# Tuning a nanobody against a phage head-tail connector protein

The target, a phage gp6-like head-tail connector protein from Dysosmobacter: MALTDERRESLLAYCNLTELADDPEVKLLIPIFYAGTVGYMEGAGVTRSESDANRAALYDLCVNAMVLDAWDNRDTKEPVSQAAENPAFRRSLNQLKRTEPAVSDSDT

The starting nanobody: EVQLVESGGGLVQAGGSLRLSCAASGFTYGIIAVYWYRQAPGKEREWVAAINLFGITVYADSVKGRFTISRDNSKNTVYLQMNSLKPEDTAVYYCNVFDRYPAFGIRRYWGQGTQVTVSS

This is the structural model for those sequences.
Amino acid sequence: MALTDERRESLLAYCNLTELADDPEVKLLIPIFYAGTVGYMEGAGVTRSESDANRAALYDLCVNAMVLDAWDNRDTKEPVSQAAENPAFRRSLNQLKRTEPAVSDSDT
Amino acid sequence: EVQLVESGGGLVQAGGSLRLSCAASGFTYGIIAVYWYRQAPGKEREWVAAINLFGITVYADSVKGRFTISRDNSKNTVYLQMNSLKPEDTAVYYCNVFDRYPAFGIRRYWGQGTQVTVSS
Repeated sequence: MALTDERRESLLAYCNLTELADDPEVKLLIPIFYAGTVGYMEGAGVTRSESDANRAALYDLCVNAMVLDAWDNRDTKEPVSQAAENPAFRRSLNQLKRTEPAVSDSDT
Repeated sequence: EVQLVESGGGLVQAGGSLRLSCAASGFTYGIIAVYWYRQAPGKEREWVAAINLFGITVYADSVKGRFTISRDNSKNTVYLQMNSLKPEDTAVYYCNVFDRYPAFGIRRYWGQGTQVTVSS
């Protein structure tokens, strides 16, 4: 569940937080938002491909969008996800759901 | 709703120690991070130390080596041990808590503050 240094760097760049990499809220909250977002993807039945670069990129884009949403709403008493209302995000998530690789043993 | 109670503040001579507590009560979905801030008269609020649910700690440069933040996992309580106190540490200390909220959200709560006064 740990956020790798390389992935963190790309995530911060997406969130426009690169210059704040040492900020205490960035250091402590971003890894938690990342872990929560990965958990959401797992609950939605979506896995990150280790071999399909296009699927991995789409997965990472969805994760990035949700982490940014969590970050932007960290001061809101009643948080509302803006990612859920973004059509590009919805298309990306739906594509991942529709194209999730089968885990059956149909190949043998 | 989470309510926060800071305690442990008071008057102490320079070089002394205090231990602040931040206890969360009420409904919580799971505290994910706790920050200590302080505000001296006439100054802006500044961050002091923080800890998250993974046990990662961070400290402001002005308190490194003197202050230690810790969490009791069996309680919703976080402690700030303040050693080698200086007059410039005089401030109201606030805890700031991030609680889990369904659908990836978080909620941010502030305590009322506890006064720390360090006399020279």

Numbering runs sequentially along each chain. Every structure and binding outcome here is a computed prediction, with no affinity measurements behind it.

The site is largely helical. The binder's CDR1, CDR2 and nearby framework cover target P24, E25, L28, P31 and I32. Its CDR3 reaches a mostly hydrophobic surface including L29, F33, Y40 and M66, and a polar stretch from R74 to P79. Each mutant is built on the current lead, initially the starting design, and compared with it.

## 1. I32V

For I32V, we'd expect much stronger binding than the starting design's. Both side chains rest against the target's own I32, but valine is one carbon smaller. Elsewhere, binder I106 gains contact with target L29, while binder Y101 loses its hydrogen bond to E78. Trimming CDR1 may let the interface settle better, though the contacts hardly explain so large a gain. This mutant becomes the current lead.

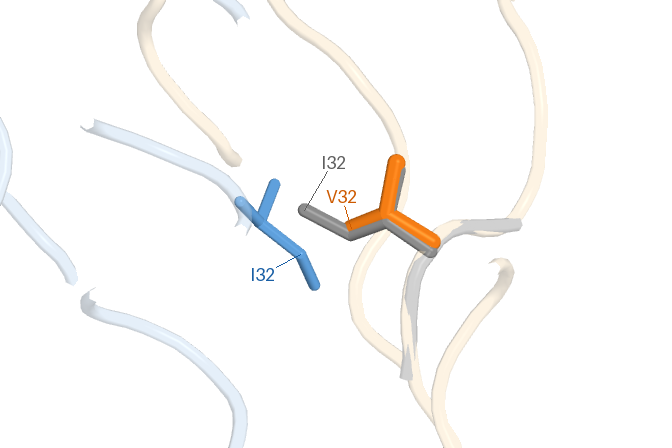
I32V beside target I32, with the old side chain gray, the new one orange and target residues blue. Throughout, dashed lines are the polar contacts of just the one model drawn; the text counts only contacts that most of the models share.

## 2. Y35T+N52Y+F104V

With Y35T+N52Y+F104V, association seems to deteriorate sharply. In the lead, Y35 in CDR1 and N52 in CDR2 hydrogen-bond to target backbone and touch L28, while F104 in CDR3 lies across target G36, T37, Y40, M66 and A70. The mutant cannot be placed reliably on the target. It shrinks two aromatics and enlarges a small polar residue, and we cannot separate their effects.

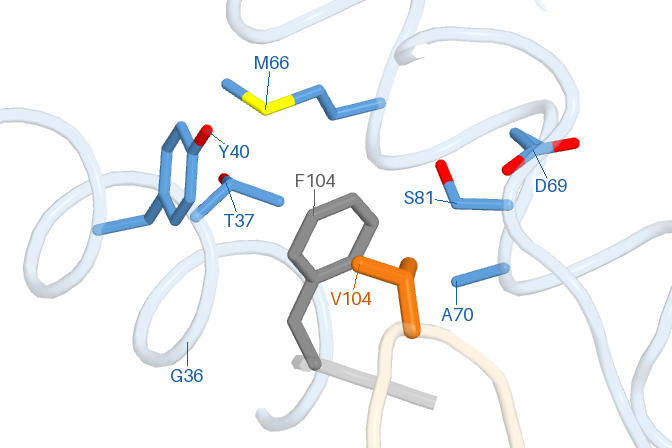
F104V near target T37, Y40 and M66, with the mutant laid onto the earlier design's pose.

## 3. L53I+I56L+V58L

With L53I+I56L+V58L, the binder likely ranks above the current lead. In CDR2, position 53 goes from no stable contact to grazing target I32. Position 56 keeps touching target L28, and position 58 keeps P24, K27 and L28. Reshaped hydrophobic side chains may fit this helix more snugly, but no single change can take the credit. All three are carried forward.

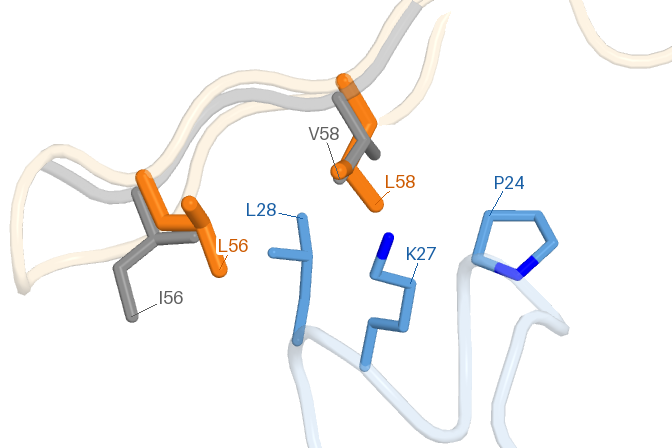
V58L and I56L beside target P24, K27 and L28.

## 4. I106F

The predicted verdict on I106F is a badly impaired binder. The CDR3 isoleucine touches target L29, F33 and R74. Phenylalanine keeps F33 but trades the others for I32, while binder A50 gains contact with L28. Both residues are hydrophobic, so the problem is probably shape: a flat ring may not sit where the branched chain does.

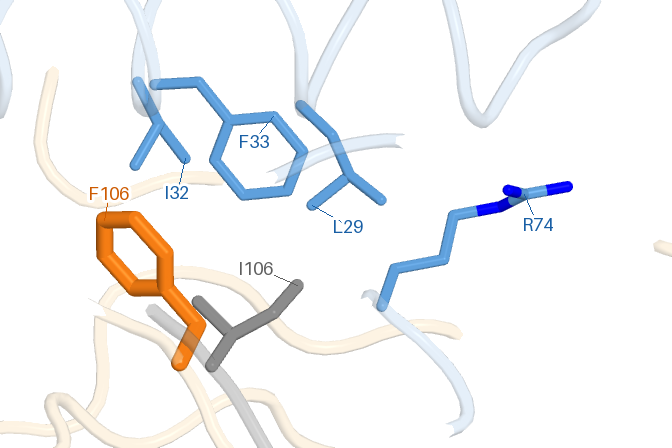
I106F among target L29, I32, F33 and R74.

## 5. A103F

Per the model, A103F probably leaves affinity about where it is. This CDR3 alanine only brushes target S81, whereas the ring lies against S81 and A84. Extra contact at what appears to be the rim brings no clear benefit, so alanine stays.

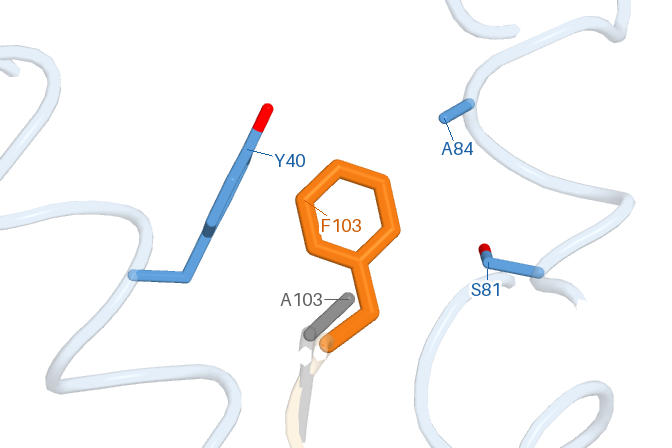
A103F near target Y40, S81 and A84.

## 6. R107A

According to the structural model, R107A decreases binding. In the lead, this CDR3 arginine hydrogen-bonds to the backbone of target K77. Alanine still touches K77, but its methyl group cannot donate a hydrogen bond, which plausibly explains the loss. Arginine is retained.

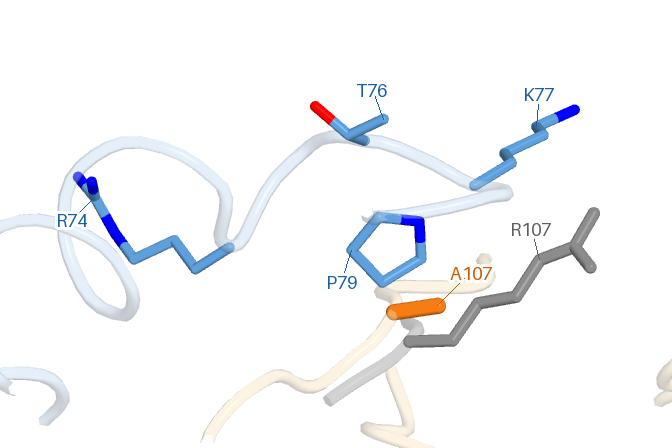
R107A near target R74, T76, K77 and P79.

## 7. L56T

For L56T, we'd expect binding on par with the current lead's. Leucine and threonine both contact target L28, so this CDR2 position seems to tolerate a smaller, partly polar side chain. The lead keeps leucine.

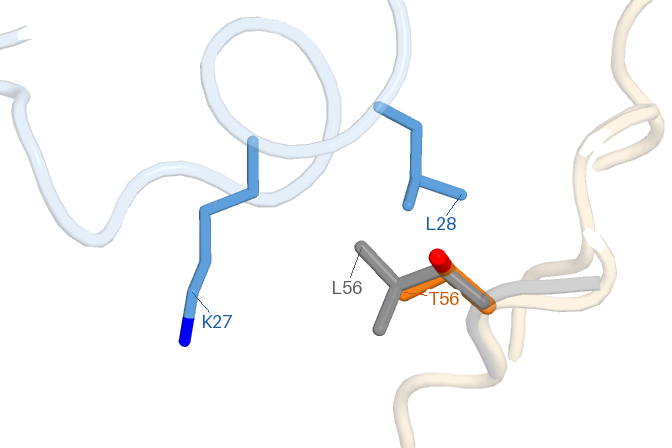
L56T beside target K27 and L28.

## 8. R108K

With R108K, the modelled association falls off steeply. R108 in CDR3 forms salt bridges with target E25 and D75, despite the like-charged R74 nearby. The lysine mutant yields no trustworthy binding arrangement. Charge alone is apparently insufficient: arginine's longer reach and broad guanidinium group may be needed to span both acids.

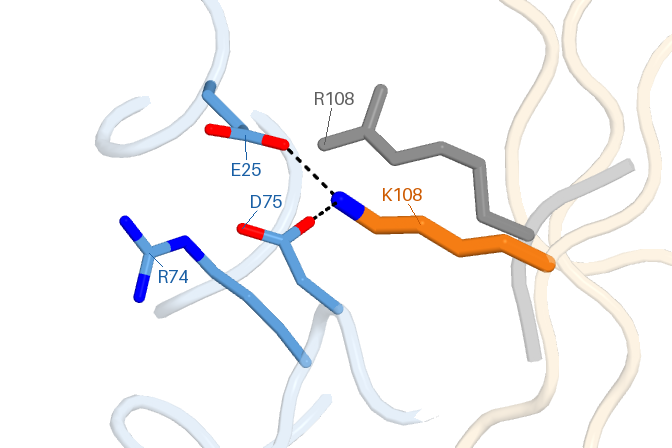
R108K among target E25, R74 and D75.

## 9. A50P

With A50P, the binder likely ranks below the current lead. At the start of CDR2, proline turns alanine's glancing touch on target L28 into fuller contact, and binder Y35 gains a hydrogen bond to the backbone of E25. These gains do not explain the decline. Proline might strain the binder's own strand.

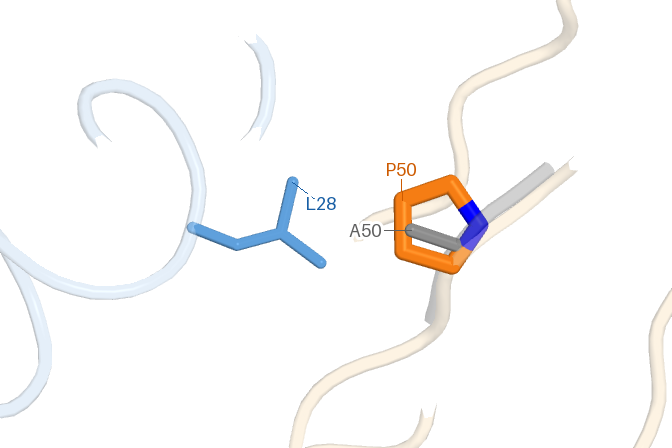
A50P beside target L28.

## 10. A50S

For A50S, the predicted verdict is a severely weakened binder. Alanine grazes target L28, and serine grazes both P24 and L28, so the contacts say little. A hydroxyl may be costly in these nonpolar surroundings. Together with the proline result, this suggests that position 50 prefers a small nonpolar residue with an ordinary backbone.

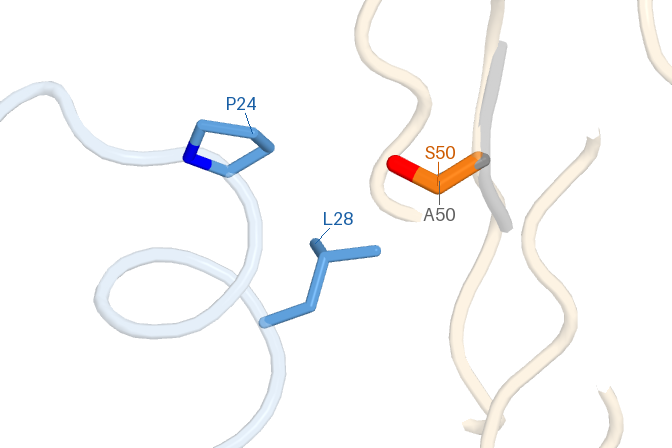
A50S beside target P24 and L28.

## 11. R108Y

Per the model, R108Y probably lowers affinity a great deal. Tyrosine can hydrogen-bond, but it lacks the charge for arginine's salt bridges to target E25 and D75. The mutant's placement is too uncertain for us to read new contacts.

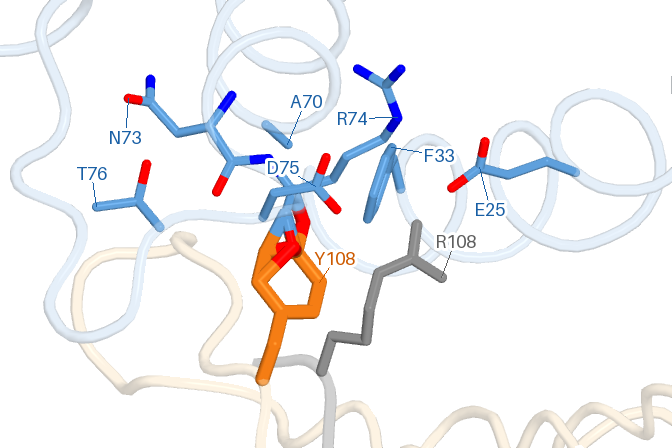
R108Y near target E25, R74 and D75.

## 12. A103S

According to the structural model, A103S leaves binding essentially unaffected. Alanine's faint contact with target S81 disappears with serine. Since phenylalanine is also neutral here, this side chain seems to contribute little, and the lead is unchanged.

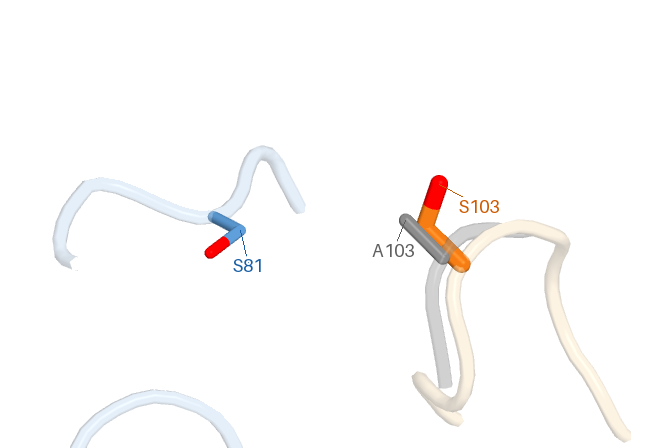
A103S near target S81.

## 13. G105Q

For G105Q, we'd expect stronger binding than the current lead's. This CDR3 glycine has no lasting contact with the target. Glutamine hydrogen-bonds to target D69 and N73 and rests against A70 and P79. Its amide can both donate and accept hydrogen bonds, which probably suits this previously unused polar spot. This mutant becomes the current lead.

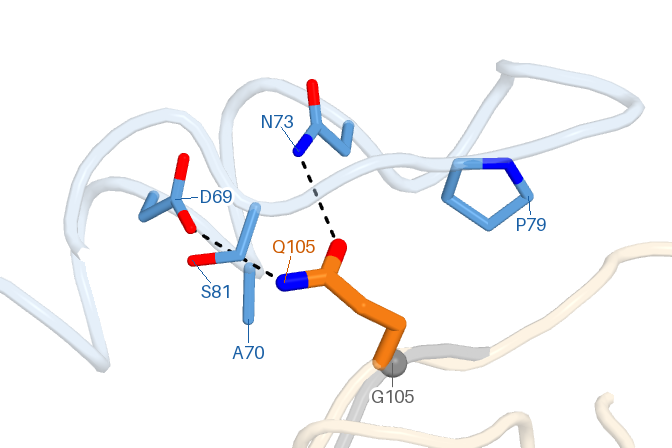
G105Q among target D69, A70, N73 and P79.

## 14. Y101V+F104R+I106W

With Y101V+F104R+I106W, predicted association deteriorates drastically. In the lead's CDR3, Y101 touches target P79, F104 covers the patch around Y40 and M66, and I106 meets L29 and F33. No dependable complex emerges for the mutant. Charge on a largely hydrophobic patch could hurt, as could another ring at 106 or the loss of the tyrosine, but we cannot apportion the blame.

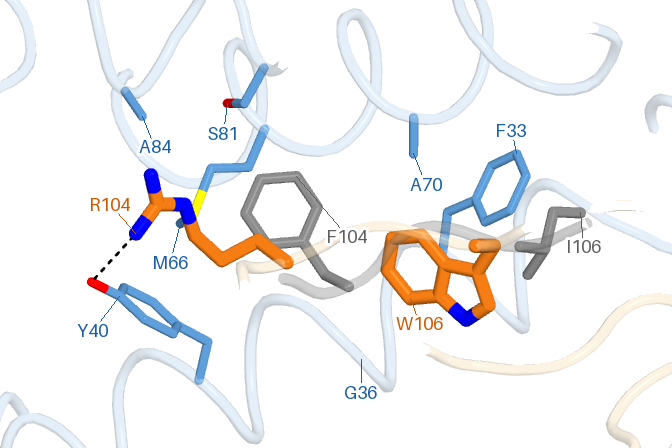
F104R and I106W near target F33, Y40, M66 and A70.

## 15. G55D+R100E+Q105R

With G55D+R100E+Q105R, the binder likely falls behind the current lead. Positions 55 in CDR2 and 100 in CDR3 stay clear of stable target contact. R105 replaces glutamine's hydrogen bonds with a salt bridge to target D69 and a hydrogen bond to the V80 backbone. It still touches N73 but leaves A70 and P79, and framework Y37 loses its hydrogen bond to target E25. A new salt bridge does not guarantee a gain, though any of these changes could be responsible.

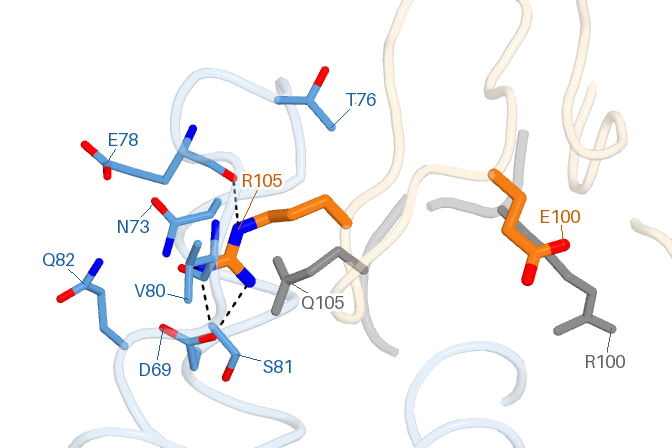
Q105R and R100E, with target D69, N73, E78 and V80.

## 16. R108F

The computed verdict on R108F is a greatly impaired binder. A nonpolar ring cannot reproduce arginine's salt bridges to target E25 and D75, and the mutant has no convincing docked position. Lysine, tyrosine and phenylalanine all fare poorly, pointing to a need for arginine's combination of charge and geometry.

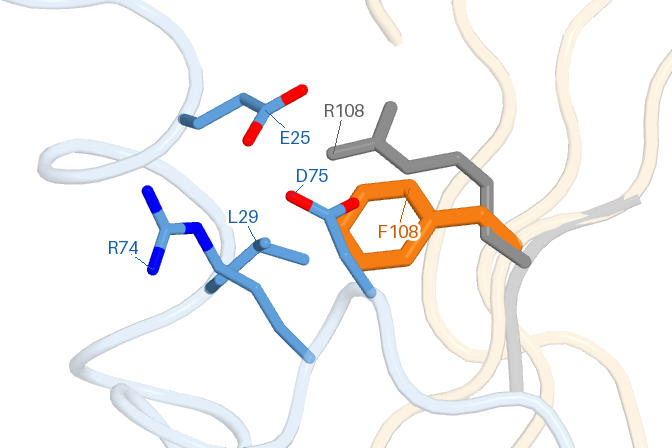
R108F near target E25, R74 and D75, with the mutant laid onto the earlier design's pose.

## The final design and what the target wants

The best design carries I32V+L53I+I56L+V58L+G105Q. It is predicted to bind far better than the starting nanobody, through a confidently modelled interface.

Its sequence: EVQLVESGGGLVQAGGSLRLSCAASGFTYGIVAVYWYRQAPGKEREWVAAINIFGLTLYADSVKGRFTISRDNSKNTVYLQMNSLKPEDTAVYYCNVFDRYPAFQIRRYWGQGTQVTVSS

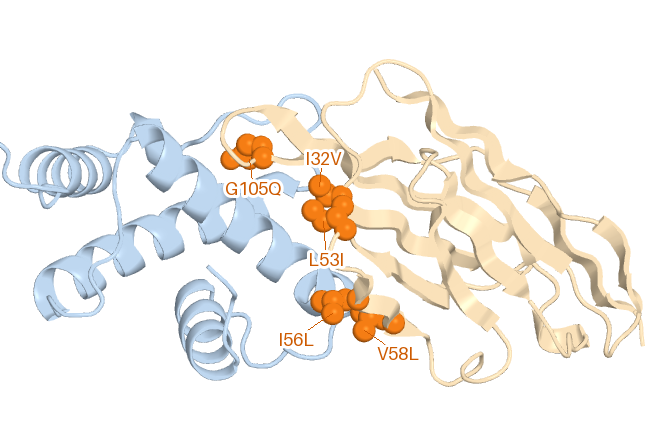
The whole final complex, with the target pale blue, the binder pale orange and side chains that differ from the start as orange spheres.

Along the target helix from P24 to I32, the predictions favor closely fitted hydrophobic side chains: valine at binder position 32, alanine at 50 and, as a group, I53, L56 and L58. Binder Y35, Y37 and N52 supply hydrogen bonds here, although none is tested alone.

In CDR3, they favor arginine at 108 to bridge target E25 and D75, arginine at 107 for the K77 backbone, glutamine at 105 for D69 and N73, and isoleucine at 106 against L29 and F33. Binder F104 covers the Y40 and M66 patch and seems worth keeping, though it is only changed alongside other residues.

Positions 56 and 103 appear tolerant. The predictions argue against replacing R108, even with lysine, shortening R107 to alanine, placing a ring at 106, or putting serine or proline at 50.